Nanobody design against a Raoultibacter NifB/NifX family protein

The target, a molybdenum-iron cluster-binding protein or possibly one domain of it: MRIAVASEGLDVSPYFEHCTSFTIYTIDCGIIAECQNMPSPRLSYGSLASLLVELEVDVVIAGCMERASIHALTEASIEVVFGVVGTARAATEAYLAQTLISSDEWCDYDEETPNCMEA

The starting nanobody: QVQLQESGGGLVQPGGSLRLSCAASGSSFNLFFMGWYRQAPGKQRELVAAILSSGAPDYADSVKGRFTISRDNAKNTVYLQMNSLKPEDTAVYYCTAFDVRLIRFYWGQGTQVTVSS

Here is the predicted structure of the unmutated complex.
Amino acid sequence: MRIAVASEGLDVSPYFEHCTSFTIYTIDCGIIAECQNMPSPRLSYGSLASLLVELEVDVVIAGCMERASIHALTEASIEVVFGVVGTARAATEAYLAQTLISSDEWCDYDEETPNCMEA
Amino acid sequence: QVQLQESGGGLVQPGGSLRLSCAASGSSFNLFFMGWYRQAPGKQRELVAAILSSGAPDYADSVKGRFTISRDNAKNTVYLQMNSLKPEDTAVYYCTAFDVRLIRFYWGQGTQVTVSS
């Protein structure tokens, strides 16, 4: 099992589409066995979803996300947990413990109707 | 373990064309994508085009309709056909490849493209 966290340094990125990197956790027997950093390739969201499938990523954790990004990942059978704040490690550990707190609201960058929940 | 050799850069007039090539050598291809990034003086490096192992291309908006990326798997080579070149395309173009197994980027040494009258 692999979990990818859209990251800004050690923290969950507030915006999935603008993250600088993905922190990739390999989970073995319910615990974190590996942690790898992948600089964001800055691919379109469809190509990024294909990459994450090839990396065998099962779960994406992120802050705010656009509907198009959520759709691309879920169509690829990747679980999406968005609206998350905190460090990438803490979010991953909370996911594994089934205690991760998230918002089910997505981002839309429309200036008249902001769709991201403010923390 | 993967070496990338770029070629095809140079000086061209606005509206002209160039074709970049990048040959990969070394270990067998576990590469998910190959592509091209560019860096102009005083600017950040940006994606130009990538081609996935599926054959699907991905382009930056600034080059869509003008640039075409392709792959020849028999030669382990990717090509970037650059048409309708503009002065703002002037940059060092870097070939890149991504190894999924190692989660690692490989970079070429870069080739200069200059579009000037």
């Amino acid at each position: 099992m692999r979990i990818a966290v859209a990251s800004e340094g050690l923290d969950v990125s507030p915006y999935f589409e603008h993250c600088t990197s993905f922190t990739i956790y390999t989970i073995d027997c319910g615990i974190i066995a590996e942690c790898q950093n992948m600089p964001s390739p800055r691919l379109s969201y469809g190509s990024l979803a294909s990459l994450l499938v090839e990396l065998e990523v099962d779960v994406v954790i992120a802050g705010c996300m656009e509907r198009a990004s959520i759709h691309a990942l879920t169509e690829a059978s990747i679980e999406v947990v968005f609206g998350v704040v905190g460090t990438a490690r803490a979010a991953t550990e909370a996911y594994l413990a089934q205690t991760l707190i998230s918002s089910d609201e997505w981002c839309d960058y429309d200036e008249e109707t902001p769709n991201c929940m403010e923390a | 373990q993967v070496q990338l050799q770029e070629s095809g850069g140079g000086l061209v007039q606005p509206g002209g064309s160039l074709r970049l090539s990048c040959a990969a050598s070394g270990s067998s291809f576990n590469l998910f994508f190959m592509g091209w990034y560019r860096q102009a003086p005083g600017k950040q490096r940006e994606l130009v085009a990538a081609i996935l192992s599926s054959g699907a291309p991905d382009y930056a908006d600034s080059v869509k309709g003008r640039f075409t990326i392709s792959r020849d798997n028999a030669k382990n080579t990717v090509y970037l056909q650059m048409n309708s070149l503009k002065p703002e395309d002037t940059a060092v173009y870097y070939c890149t490849a991504f190894d999924v197994r190692l989660i690692r980027f490989y970079w070429g040494q870069g080739t200069q493209v200059t579009v000037s009258s």

Numbering is sequential along each chain and follows no antibody scheme. All structures are predicted, and every binding outcome is computed from them rather than measured.

The site spans the target's strand residues Ile24 and Gln36 to Pro39, a loop from Pro41 to Ser44, and a helix face bearing Ser47, Ser50, Leu51, Glu54 and Leu55. The starting binder meets the strands with CDR3, and the loop with Phe33, Asp58 and framework residues Tyr37 and Leu47. All three CDRs reach the helix. Each trial alters the incumbent, the best design so far, and is compared with it.

Trial 1. Phe29Ala + Phe32Gly gives stronger predicted binding and becomes the incumbent. In CDR1, position 29 has no steady target contact before or after. Phe32 lies against the target's Ser50, Leu51 and Glu54, whereas glycine only grazes Glu54, and the binder's Phe33 now reaches Leu51. Removing the ring may let its neighbour settle against the helix, though the two changes cannot be credited separately.

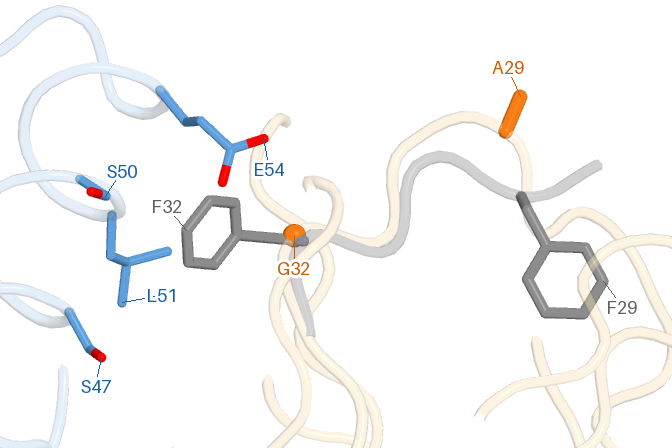
Phe29Ala + Phe32Gly near target Ser47, Ser50, Leu51 and Glu54, with old side chains gray, new ones orange and target residues blue. Here and below, any dashes link polar atoms that lie close in one sampled model; some don't hold up in repeat predictions, and the text doesn't count them.

Trial 2. Arg101Phe leaves predicted binding about the same, and the incumbent stays. Neither side chain holds a steady contact with the target from this CDR3 position, which probably explains why trading a charge for an aromatic ring matters so little.

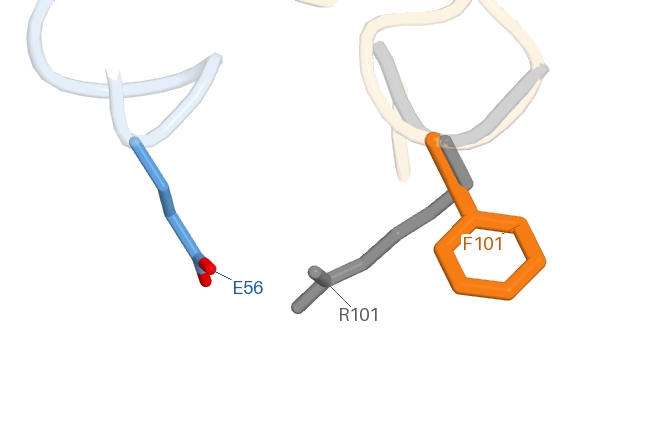
Arg101Phe, shown with target Glu56.

Trial 3. With Ser53Glu, predicted binding is weaker. The CDR2 serine hydrogen-bonds to the target's Glu54, and glutamate replaces that bond with a negative charge close to another. The lost bond and the repulsion are both likely costs, and Ser53 is retained.

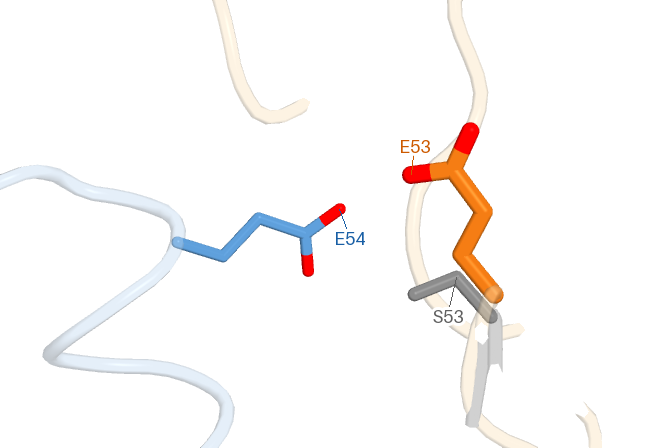
Ser53Glu beside target Glu54.

Trial 4. Leu31Ile strengthens predicted binding and is carried forward. This CDR1 leucine has no steady contact, and isoleucine only brushes the target's Glu54. So faint a contact explains little, although branching nearer the backbone might influence the loop's shape.

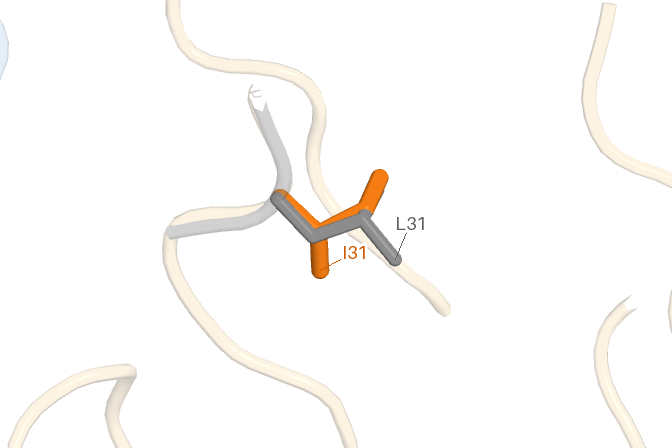
Leu31Ile, with no target residue close enough to be drawn.

Trial 5. Asp58Asn + Val100Arg makes predicted binding far weaker, and the variant cannot be placed on the target with confidence. In the incumbent, Asp58 of CDR2 rests against the target's Leu43 and hydrogen-bonds to Ser44, including its backbone, and to Ser47. Val100 of CDR3 lies against target Glu54 and Leu55. Asparagine removes a charge suited to accepting those bonds, while arginine puts a long, charged group beside a leucine. Either could be responsible, and neither is kept.

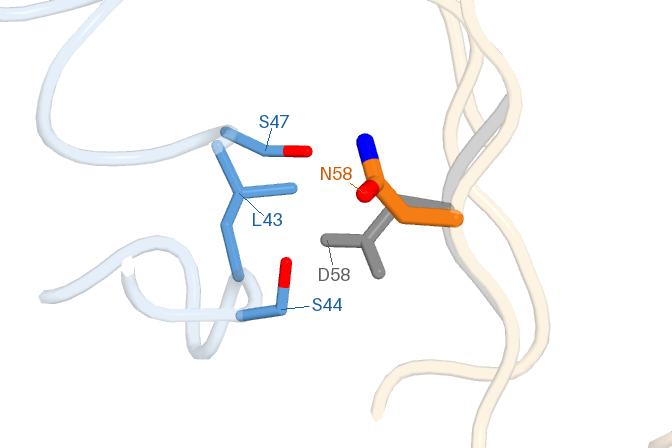
Asp58Asn laid onto the earlier design's pose, with target Leu43, Ser44 and Ser47.

Trial 6. Predicted binding is far weaker with Phe98Tyr + Ile103Leu, so both CDR3 changes are dropped. Phe98 sits against the target's Met38, Leu51 and Leu55, of which tyrosine keeps only Met38. Leu103 retains the isoleucine's contacts with Ile24, Gln36 and Leu55 but loses Met38. These conservative swaps appear to loosen a close hydrophobic fit, though this trial cannot divide the cost between them.

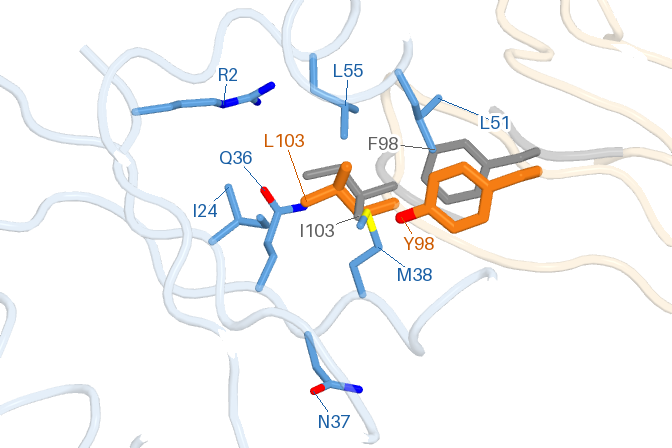
Phe98Tyr + Ile103Leu among target Arg2, Ile24, Gln36, Asn37, Met38, Leu51 and Leu55.

Trial 7. Phe33Asp yields far weaker predicted binding, with no reliable model of the complex. The CDR1 ring bridges the target's loop and helix, touching Pro41, Leu43 and Leu51. Aspartate is probably too small to span these nonpolar side chains, and its charge would be costly to bury among them. Phe33 stays.

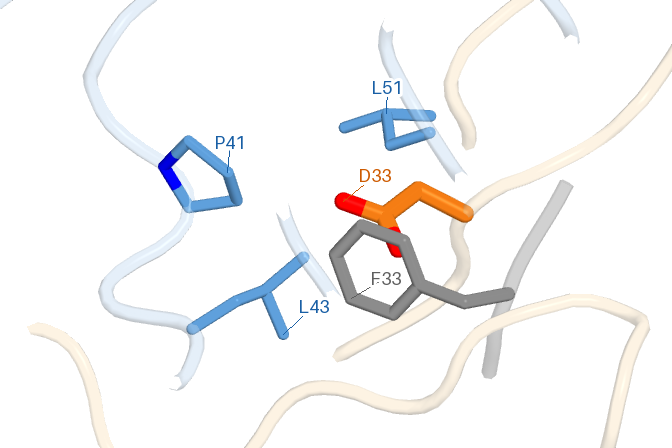
Phe33Asp with target Pro41, Leu43 and Leu51.

Trial 8. Ile103Tyr + Phe105Tyr weakens predicted binding and is set aside. Tyr103 gains a hydrogen bond to the target's Arg2 and still meets Ile24, Gln36 and Leu55, but loses Met38. Tyr105, also in CDR3, keeps the phenylalanine's contact with Pro39 and bonds to its backbone, but loses Pro41. The new polar contacts seem not to repay the lost nonpolar ones, although neither change is isolated.

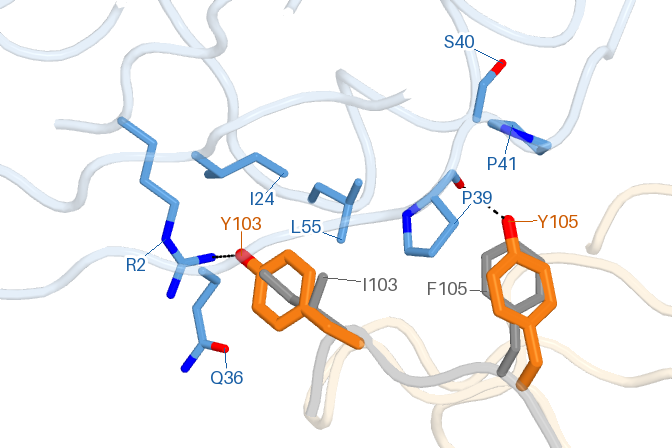
Ile103Tyr + Phe105Tyr with target Arg2, Ile24, Gln36, Pro39, Ser40, Pro41 and Leu55.

Trial 9. For Leu102Pro, predicted binding is far weaker, and the incumbent stands. Leucine only skims the target's Gln36 and proline has no steady contact, a difference too small to explain the result. Proline restricts the backbone and removes its amide hydrogen, so it may distort the CDR3 turn that positions Val100 and Ile103.

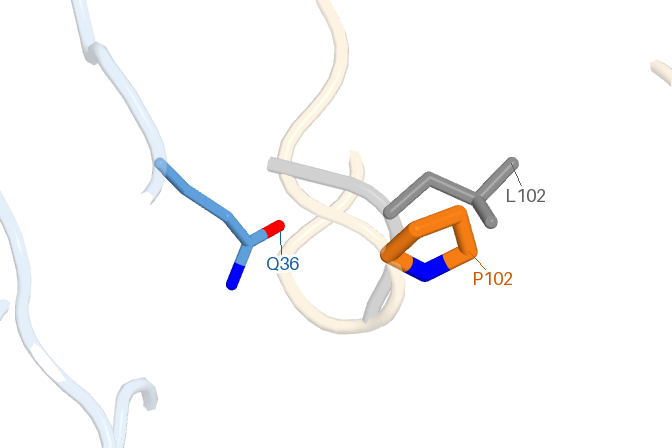
Leu102Pro near target Gln36.

Trial 10. Phe98Tyr alone makes predicted binding far weaker and is not kept. Tyrosine still contacts the target's Met38 and Leu51 but loses Leu55. Its hydroxyl gains no hydrogen bond to the target and probably fits poorly in this nonpolar patch. This change could account for the loss in trial 6, leaving the effect of Ile103Leu unknown.

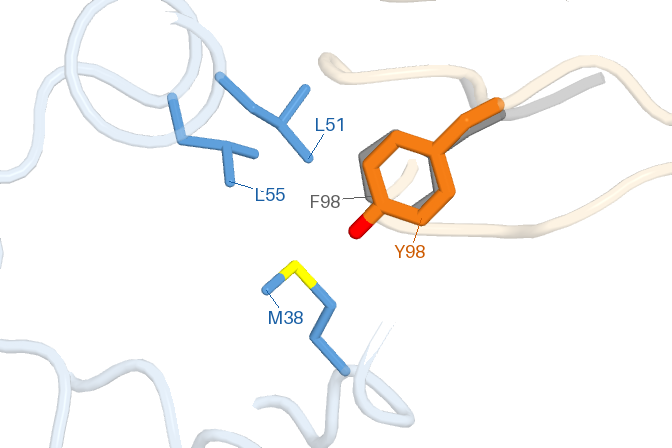
Phe98Tyr with target Met38, Leu51 and Leu55.

Trial 11. Phe33Ile also leads to far weaker predicted binding. The ring's contacts with the target's Pro41, Leu43 and Leu51 give way to a backbone hydrogen bond with Glu54. The binder appears to shift, as its Leu52 moves from target Ser47 to Ser50, its Asp58 leaves Leu43 and its Val100 leaves Leu55. Taken with trial 7, this suggests that position 33 needs the reach and flat face of the ring as well as nonpolar character. Phe33 remains.

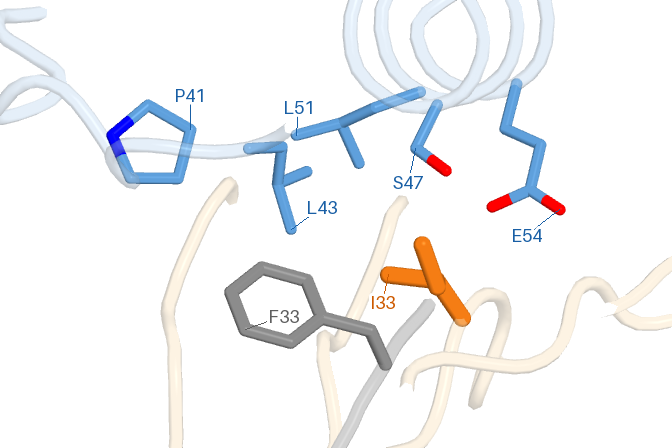
Phe33Ile with target Pro41, Leu43, Ser47, Leu51 and Glu54.

Trial 12. Ile31Arg + Gly32Lys results in weaker predicted binding and is discarded. Neither positive charge forms a salt bridge with the target's Glu54: Arg31 loses the isoleucine's faint contact, and Lys32 merely grazes it. The binder's Phe33 also loses target Leu51, and its Asp58 loses Leu43. As in trial 1, Phe33 reaches Leu51 in the design with glycine beside it, hinting that bulk at position 32 interferes, though Arg31 may contribute.

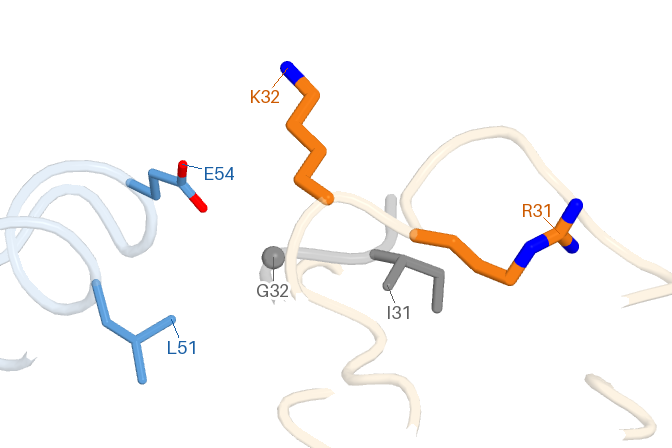
Ile31Arg + Gly32Lys near target Leu51 and Glu54.

Trial 13. With Ala50Met, predicted binding becomes far weaker and the model finds no dependable placement for the binder. The CDR2 alanine lightly touches the target's Leu43, which is already surrounded by the binder's Phe33, Leu47 and Asp58. There is probably no room for methionine, so alanine is retained.

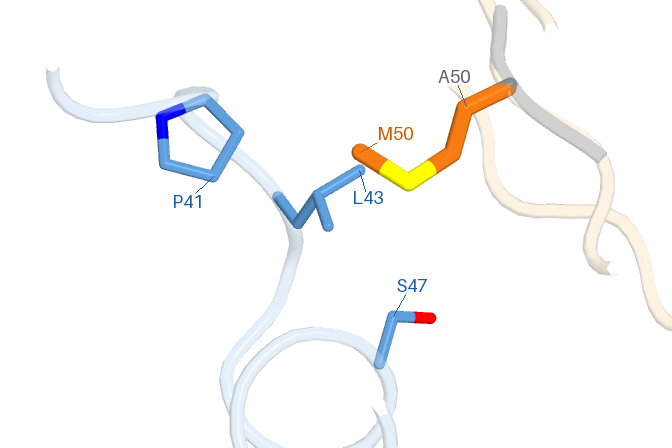
Ala50Met laid onto the earlier design's pose, with target Pro41, Leu43 and Ser47.

Trial 14. Ser28Leu produces stronger predicted binding, and this variant becomes the incumbent. Neither residue makes a steady contact with the target, so the contacts do not explain the gain. An indirect effect on the shape of CDR1 is possible.

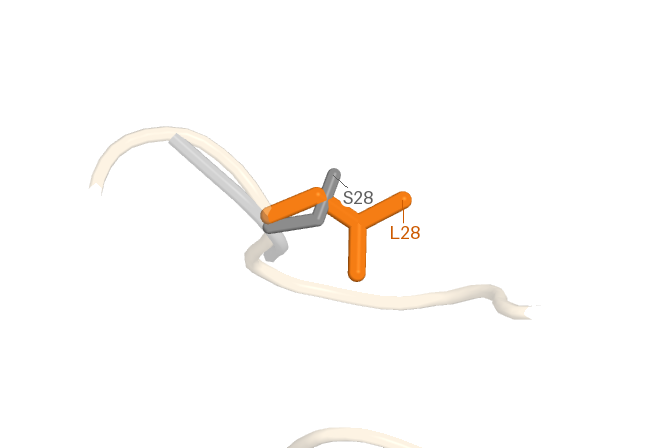
Ser28Leu, with no target residue near enough to be drawn.

Trial 15. Predicted binding is weaker after Asp58Glu, and aspartate stays. Glutamate preserves the hydrogen bonds to the target's Ser44 and Ser47 but no longer nestles against Ser47. In the binder's framework, Tyr37 loses its nonpolar contact with target Pro41, and Leu47 loses Leu43. The longer side chain may keep its bonds at the price of holding the framework away from the loop.

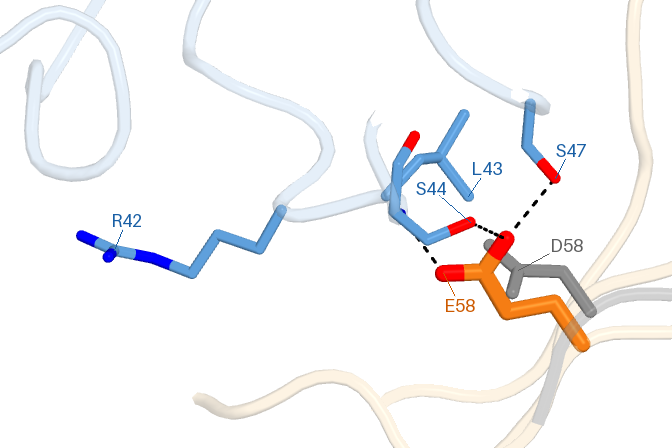
Asp58Glu with target Arg42, Leu43, Ser44 and Ser47.

Trial 16. Ala56Val makes no appreciable difference to predicted binding and is not adopted. This CDR2 position has no steady target contact with either residue, so the added bulk presumably has nothing to meet.

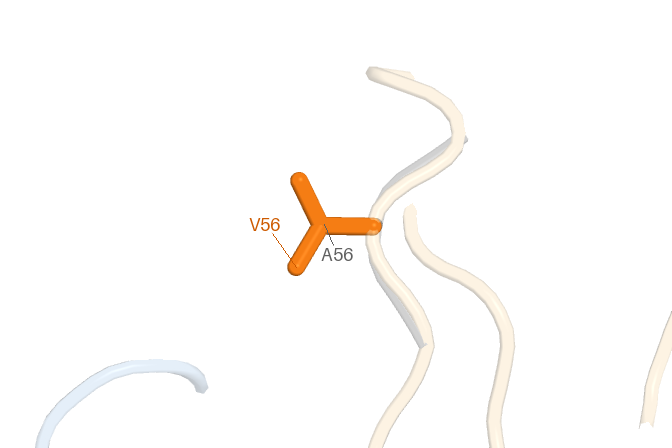
Ala56Val, with no target residue within drawing range.

Trial 17. Gly32Glu + Ile103Gln leaves predicted binding far weaker, without a trustworthy bound arrangement. Gly32 lightly touches the target's Leu51 and Glu54, so glutamate would add bulk and a like charge there. Glutamine would put a polar amide where Ile103 meets target Ile24, Gln36, Met38 and Leu55. Both are plausible causes, and the incumbent is unchanged.

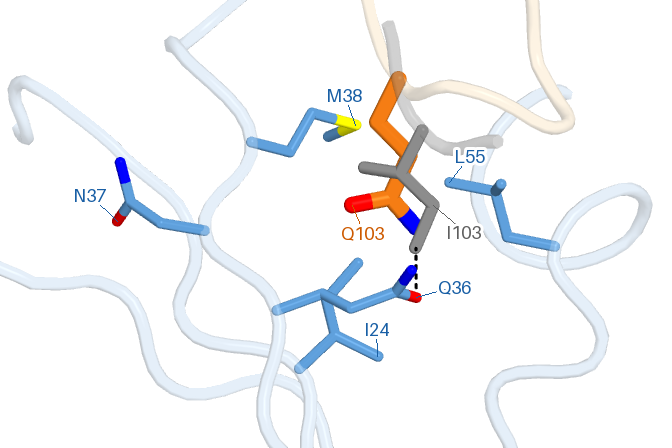
Ile103Gln with target Ile24, Gln36, Asn37, Met38 and Leu55.

The best design is the one from trial 14, carrying Ser28Leu + Phe29Ala + Leu31Ile + Phe32Gly, all in CDR1. Its predicted binding is far stronger than the starting nanobody's, and its interface is modelled with confidence.

Final sequence: QVQLQESGGGLVQPGGSLRLSCAASGSLANIGFMGWYRQAPGKQRELVAAILSSGAPDYADSVKGRFTISRDNAKNTVYLQMNSLKPEDTAVYYCTAFDVRLIRFYWGQGTQVTVSS

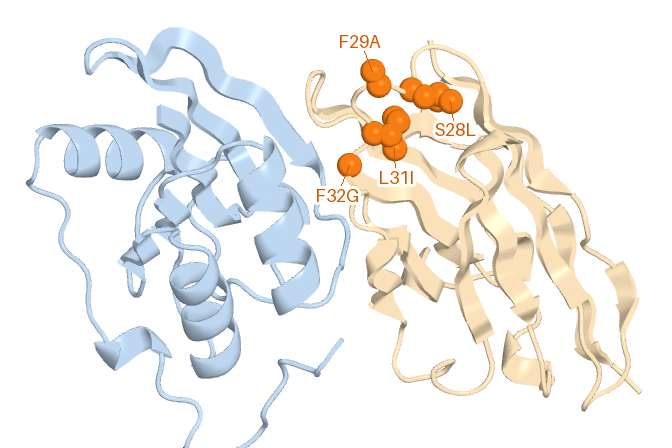
The whole final complex, with the target pale blue, the binder pale orange and the side chains that differ from the start as orange spheres.

The predictions favor a closely fitted nonpolar core. The binder's Phe33 spans target Pro41, Leu43 and Leu51, and its Phe98 covers Met38, Leu51 and Leu55. Phenylalanine is preferred over every substitute tried at either position. Val100, Ile103 and Phe105 extend this surface across target Leu55, the strands and Pro41, although they are changed only in pairs, so their individual needs are less certain. The binder's Tyr37, Leu47 and Leu52 also make contact but are untested.

At the polar edges, the predictions favor short hydrogen-bonding side chains: Asp58 facing target Ser44 and Ser47, and Ser53 facing target Glu54. They also favor a small residue at binder position 50 and the CDR1 combination of Leu28, Ala29, Ile31 and Gly32, whose benefit seems largely indirect. Binder positions 56 and 101 tolerate the changes tried.

The predictions argue against polar groups in the core, negative charge beside target Glu54, extra length at binder positions 50 and 58, proline at 102 and, less certainly, bulk at 32. New hydrogen bonds bring no predicted gain here when they come at the expense of nonpolar contact.